Biochemist: What is the target, and where does the nanobody sit?

Structural biologist: It is the HPt domain of the chemotaxis protein CheA from Cereibacter sphaeroides. The site is a mostly helical surface that includes the N-terminus.

Biochemist: The target sequence is: MDQSDIRSAFFVECEDLMEALNEGLDRIEDTLDDGHDDETVNAVFRAVHSIKGGAGAFKLDALVRFAHQFETTLDALRAGRVSADPPLLALLHKAADRLSDLLQAA

The starting nanobody is: QVQLVESGGGMVQPGGSLRLSCAASGFTIRDNWMSWVRRAPGKGPEWVSTIAGEEGRTNYADSVKGRFTISRDNAKNTLYLQMNSLKPEDTALYYCAALDLDRSELHWGQGTQVTVSS

The two are predicted to dock like this:
């Protein structure tokens, strides 16, 4: 079965996932002084996790490798192994931009 | 092991309704991206509808908006497509597809036939 139509439908879902990712990162950054926002960190993790899973199903290897690195960093944040601070959020925003570029090039 | 089984197809008159089911086994459909795709006689596959995420975000092809409703029952591990106001051009073999995040695989069912004819 030709999967190009269903692959395109998944990339439409990825637009929603990227929006959720960027909004979540902004929210974490806006609340750095208020402490840990577990719900937002989990939502950000799930967005990247879903992009990774779909990229794997459609055999987009470069996207999988980058999404995995991003996911690993987010898991460390979620688990409390790293702290949400301005340098980390700057890195996460750059990672989100790169993920968007990879989705566009796919 | 992993299996998607569609049912609920049949013959119906124009303006009628059908509800398709897609029972999943071997993986959990909760939060997964799931889709209905159809193949009309002599045509390639056409995406119909998608449901995704914990919140159940839905999207529809323009050709079915307002007439079809995708839904799922996580307790029964089953995806549904409610099809109302059916037209002859809806005649097709309807497949469900599921993105299995754990396996990073796209799974397909065998399809169920919908025929809309006078």
């Amino acid at each position: 079965m030709d999967q190009s139509d269903i692959r395109s439908a998944f990339f439409v879902e990825c637009e929603d996932l990227m929006e959720a990712l960027n909004e979540g990162l902004d929210r974490i950054e806006d609340t750095l002084d208020d402490g840990h926002d577990d719900e937002t960190v989990n939502a950000v993790f799930r967005a990247v996790h879903s992009i990774k899973g779909g990229a794997g199903a459609f055999k987009l290897d470069a996207l999988v490798r980058f999404a995995h690195q991003f996911e690993t960093t987010l898991d460390a944040l979620r688990a409390g192994r790293v702290s949400a601070d301005p340098p980390l959020l700057a890195l996460l925003h750059k990672a989100a931009d790169r993920l968007s570029d990879l989705l566009q090039a796919a | 092991q992993v299996q998607l089984v569609e049912s609920g197809g049949g013959m119906v008159q124009p303006g009628g309704s059908l509800r398709l089911s897609c029972a999943a086994s071997g993986f959990t459909i909760r939060d997964n991206w799931m889709s209905w795709v159809r193949r009309a006689p002599g045509k390639g596959p056409e995406w119909v509808s998608t449901i995704a995420g914990e919140e159940g975000r839905t999207n529809y092809a323009d050709s079915v908006k307002g007439r079809f409703t995708i839904s799922r029952d996580n307790a029964k591990n089953t995806l549904y497509l409610q099809m109302n106001s059916l037209k002859p051009e809806d005649t097709a073999l309807y497949y469900c597809a599921a993105l299995d995040l754990d396996r990073s695989e796209l799974h397909w069912g065998q399809g169920t036939q919908v025929t809309v004819s006078s």

Structural biologist: All structures and binding changes here are computed, not measured. Substitutions are in the binder, and the residues they touch are the target's.

Biochemist: What about S to Y at position 104, in CDR3?

Structural biologist: Serine touches target G56 and forms a backbone hydrogen bond with A57. Predicted binding is slightly weaker. Tyrosine keeps both and hydrogen-bonds to K52, so the contacts don't explain the dip.

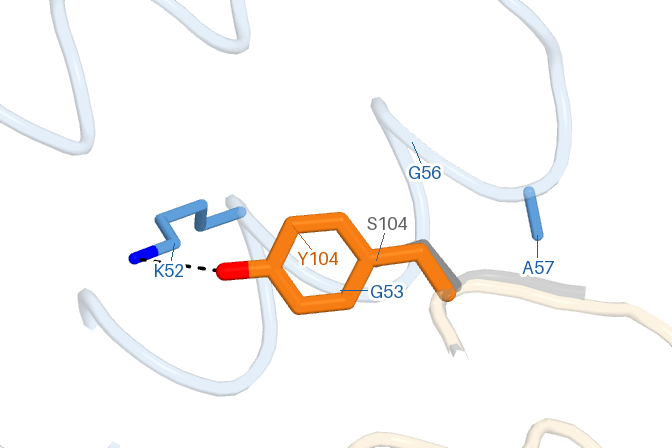
S to Y at position 104 near target K52, G56 and A57, with the old side chain gray, the new orange and target residues blue. These views use one predicted model apiece and draw its polar contacts as dashes; the discussion ignores those that don't recur across predictions.

Biochemist: And L to Q at position 101, also in CDR3?

Structural biologist: Leucine rests on target S50 and G53. Predicted binding is essentially unchanged. Glutamine touches H49 and hydrogen-bonds to S50, perhaps offsetting lost packing.

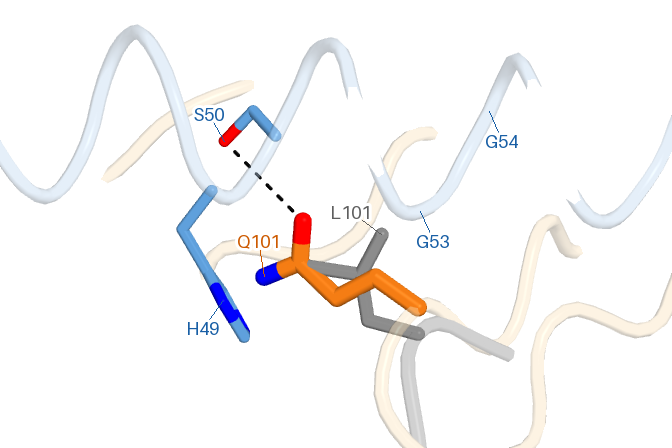
L to Q at position 101, near target H49, S50 and G53.

Biochemist: How about E to M at position 105 with L to W at position 106?

Structural biologist: In CDR3, the glutamate grazes target A57, while the leucine meets I6 and F58. This candidate is a far poorer predicted binder. It cannot be placed reliably on the target, so the cause is unclear.

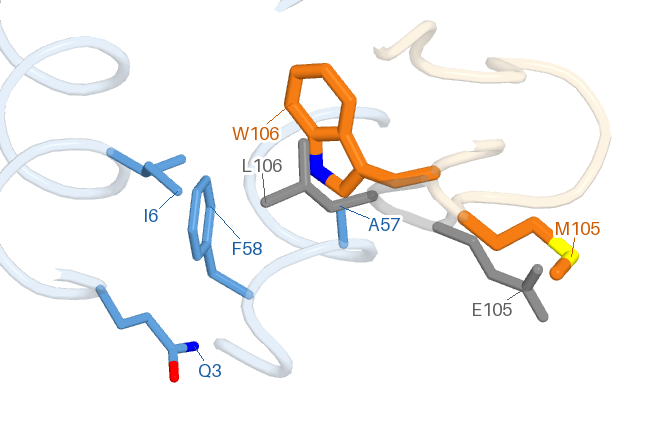
E to M at position 105 and L to W at position 106, with target I6, A57 and F58.

Biochemist: What of W to L at position 33, in CDR1, with S to T at position 104?

Structural biologist: Tryptophan covers target I6, A9, F10 and E13; serine meets G56 and A57. The pair comes out behind in the prediction. Leucine keeps only F10 and E13, and threonine gains G53 but loses the A57 bond. Either loss could matter.

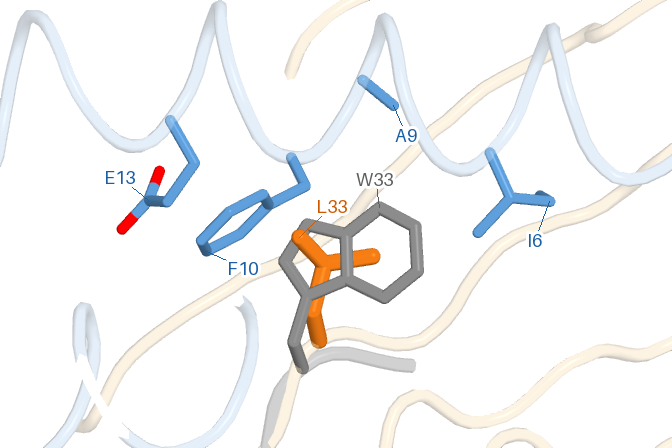
W to L at position 33, against target I6, A9, F10 and E13.

Biochemist: And W to F at position 33 with S to G at position 104?

Structural biologist: From those same starting contacts, predicted binding is improved, making this the baseline. Phenylalanine covers target A9, F10 and E13, glycine keeps the A57 bond, and binder D102 gains a hydrogen bond to H49. A smaller aromatic ring may suffice, though neither substitution is isolated.

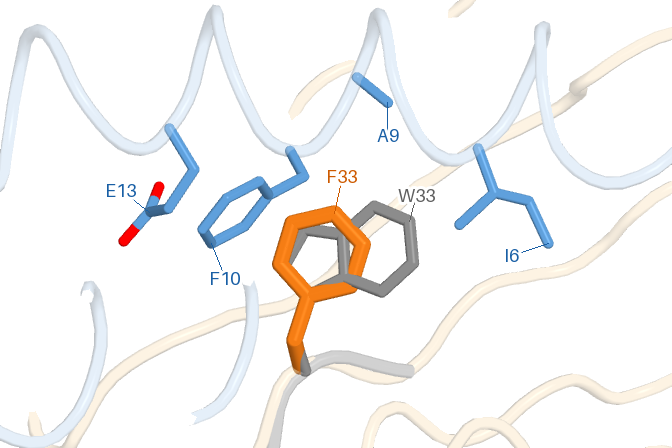
W to F at position 33, against target I6, A9, F10 and E13.

Biochemist: What about L to Q at position 101 with G to L at position 104?

Structural biologist: The old leucine touches target S50 and G53; glycine bonds to A57. Predicted binding stays about level, and the baseline stands. Glutamine hydrogen-bonds to S50 and the new leucine reaches G53 and G56, but binder R57 loses its salt bridge to E13, possibly cancelling those gains.

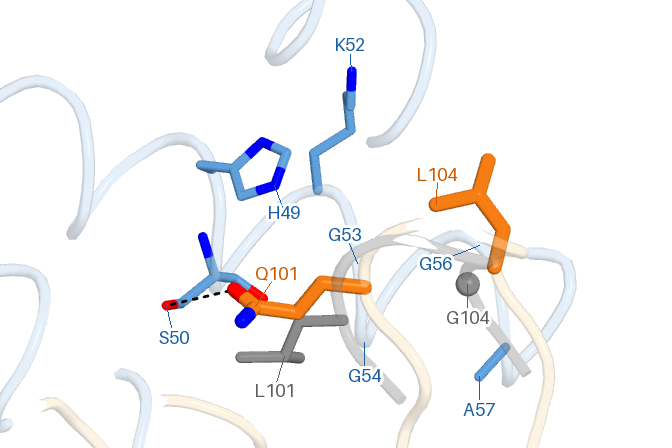
L to Q at position 101 and G to L at position 104, near target S50, G53 and G56.

Biochemist: And L to I at position 99, in CDR3?

Structural biologist: Leucine lies against target F10, G54, A57 and F58. The substitution is predicted to boost binding and is kept. Isoleucine retains all but G54, so its shape may simply fit the two rings better.

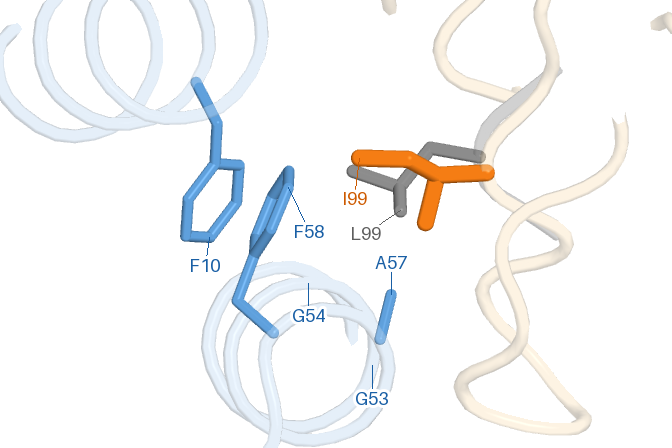
L to I at position 99, beside target F10, A57 and F58.

Biochemist: How about A to T at position 52, in CDR2, with L to Y at position 101?

Structural biologist: Alanine touches target E13; leucine touches S50 and G53. This candidate comes out ahead in the prediction and becomes the baseline. Threonine still meets E13, while tyrosine adds F10 and G54. Its ring may lie well over the target's glycines, though the pair shares the result.

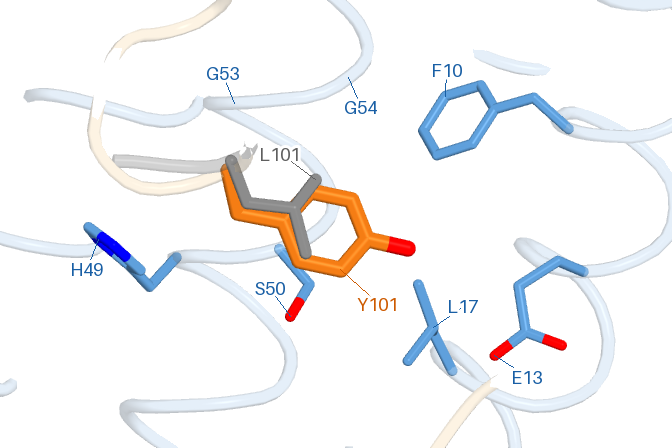
L to Y at position 101, near target F10, S50, G53 and G54.

Biochemist: What does G to M at position 104 do?

Structural biologist: Glycine offers just the backbone bond to target A57. Predicted binding is stronger, so methionine is carried forward. It keeps that bond and lies along K52, G53, G56 and V64, where a long, flexible chain can probably follow the surface.

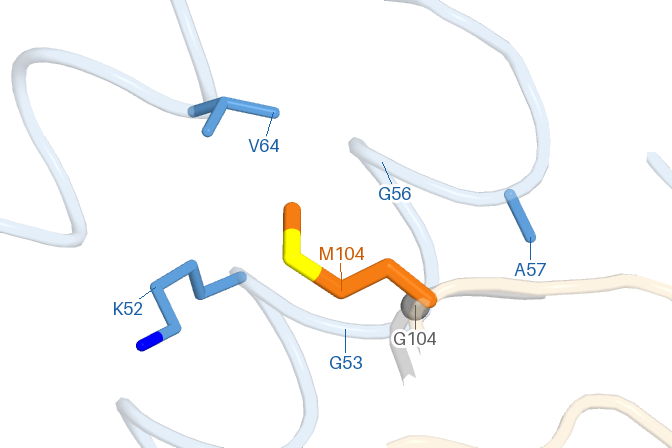
G to M at position 104, among target K52, G53, G56 and V64.

Biochemist: And I to V at position 99?

Structural biologist: Isoleucine spans target F10 and F58. Valine is predicted to diminish binding and is dropped. One carbon smaller, it keeps F58 but seems too short to reach F10.

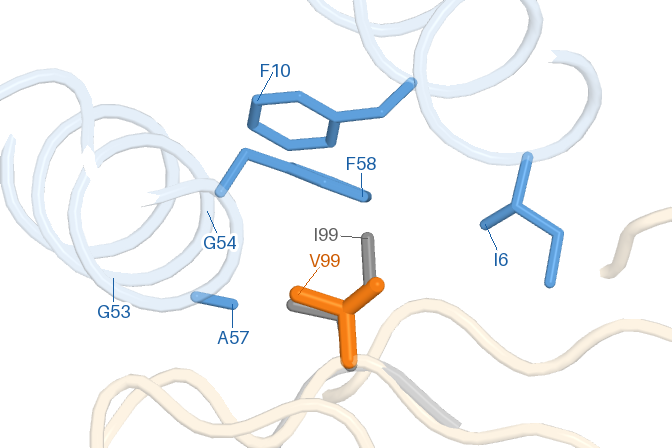
I to V at position 99, beside target F10 and F58.

Biochemist: What about M to S at position 104?

Structural biologist: Methionine covers target K52, G53, G56 and V64. With serine, predicted binding is reduced, so methionine stays. The A57 bond survives, but K52 and V64 are lost, suggesting that reach matters.

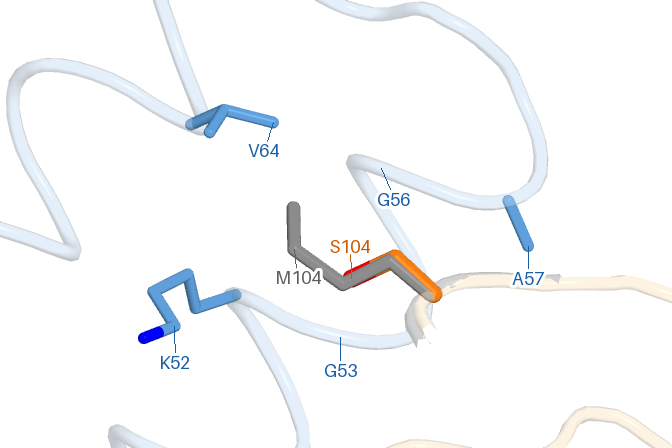
M to S at position 104, among target K52, G56, A57 and V64.

Biochemist: And R to K at position 57, in CDR2, with M to T at position 104?

Structural biologist: Arginine forms salt bridges with target E13 and D16; methionine packs as just described. The candidate falls far behind in the prediction. Lysine bridges only D16, and threonine misses K52 and V64. Both losses may contribute.

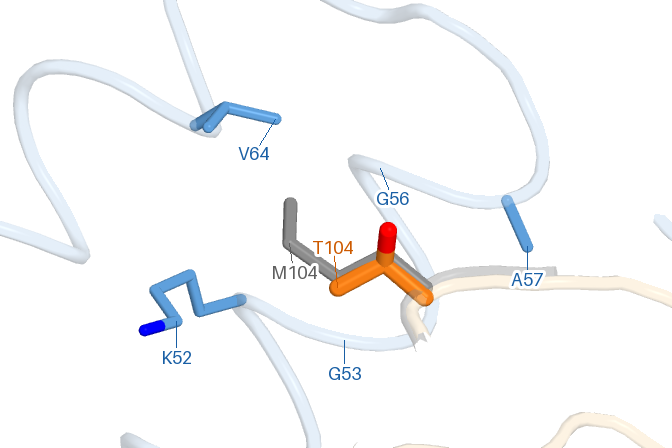
M to T at position 104, among target K52, G56, A57 and V64.

Biochemist: How about T to K at position 52?

Structural biologist: Threonine touches target E13. Predicted binding is about the same, so the baseline holds. Lysine also touches E13 but forms no salt bridge, which may be why its charge adds nothing.

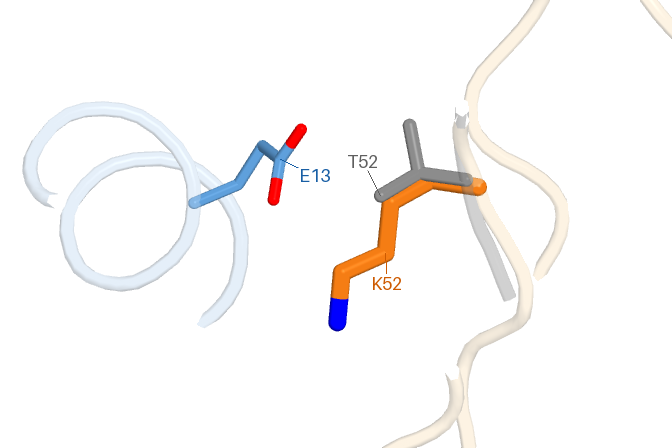
T to K at position 52, beside target E13.

Biochemist: And T to A at position 52?

Structural biologist: Again threonine starts against target E13. Alanine gives a slightly better predicted binder and is kept. It still touches E13, and the contacts don't explain the gain. This reversal does suggest that binder Y101 drove the earlier paired improvement.

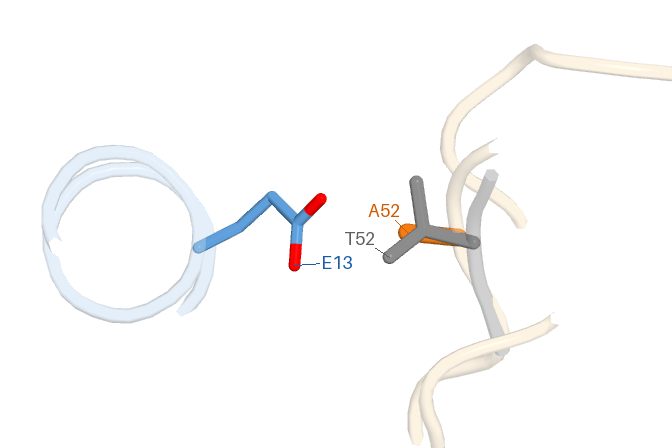
T to A at position 52, beside target E13.

Biochemist: What of T to E at position 50, in CDR2, with D to T at position 102, in CDR3?

Structural biologist: The old threonine only brushes target A9; aspartate hydrogen-bonds to H49. Predicted binding is far weaker, and neither substitution is kept. The H49 bond persists, but glutamate sits near target E13. Charge repulsion is plausible, though the two effects aren't separated.

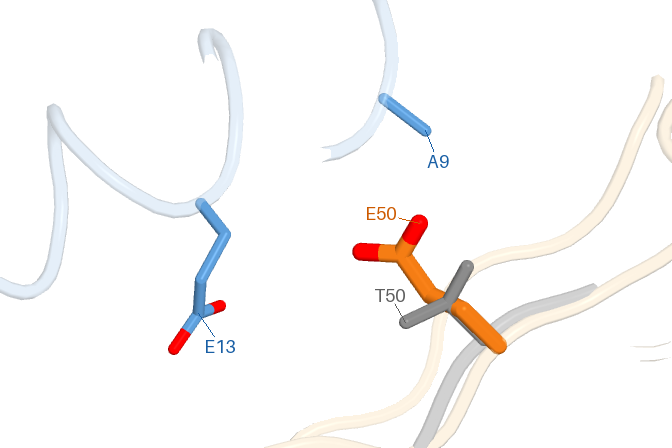
T to E at position 50, near target A9 and E13.

Biochemist: Which candidate is best overall?

Structural biologist: The one with F33, I99, Y101 and M104, and alanine restored at position 52. Its predicted binding is far stronger than the start's, and its interface is modelled with confidence: QVQLVESGGGMVQPGGSLRLSCAASGFTIRDNFMSWVRRAPGKGPEWVSTIAGEEGRTNYADSVKGRFTISRDNAKNTLYLQMNSLKPEDTALYYCAAIDYDRMELHWGQGTQVTVSS

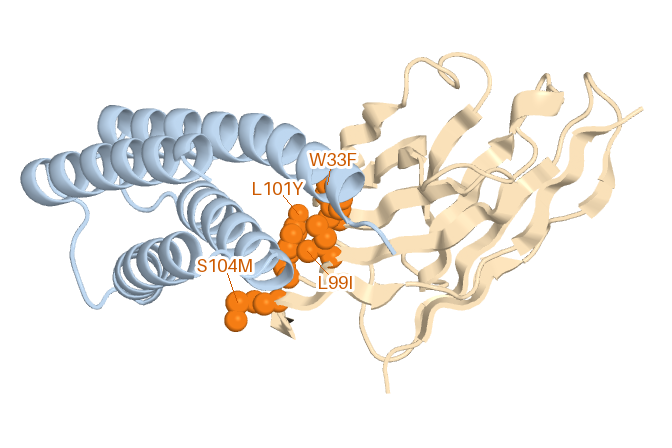
The whole final complex, with the target pale blue, the binder pale orange and side chains that differ from the start as orange spheres.

Biochemist: So what does this target want from a binder?

Structural biologist: The predictions favor nonpolar packing from CDR3: isoleucine at 99 spanning target F10 and F58, tyrosine at 101 over G53 and G54, and flexible methionine at 104, its backbone bonded to A57. Elsewhere in the binder, they favor an aromatic ring at 33, arginine at 57 facing acidic E13 and D16, and, narrowly, alanine at 52.

They disfavor shortening 99 or 104. On evidence from paired substitutions only, they also argue against an acid at 50, leucine at 33, lysine at 57, and methionine at 105 with tryptophan at 106.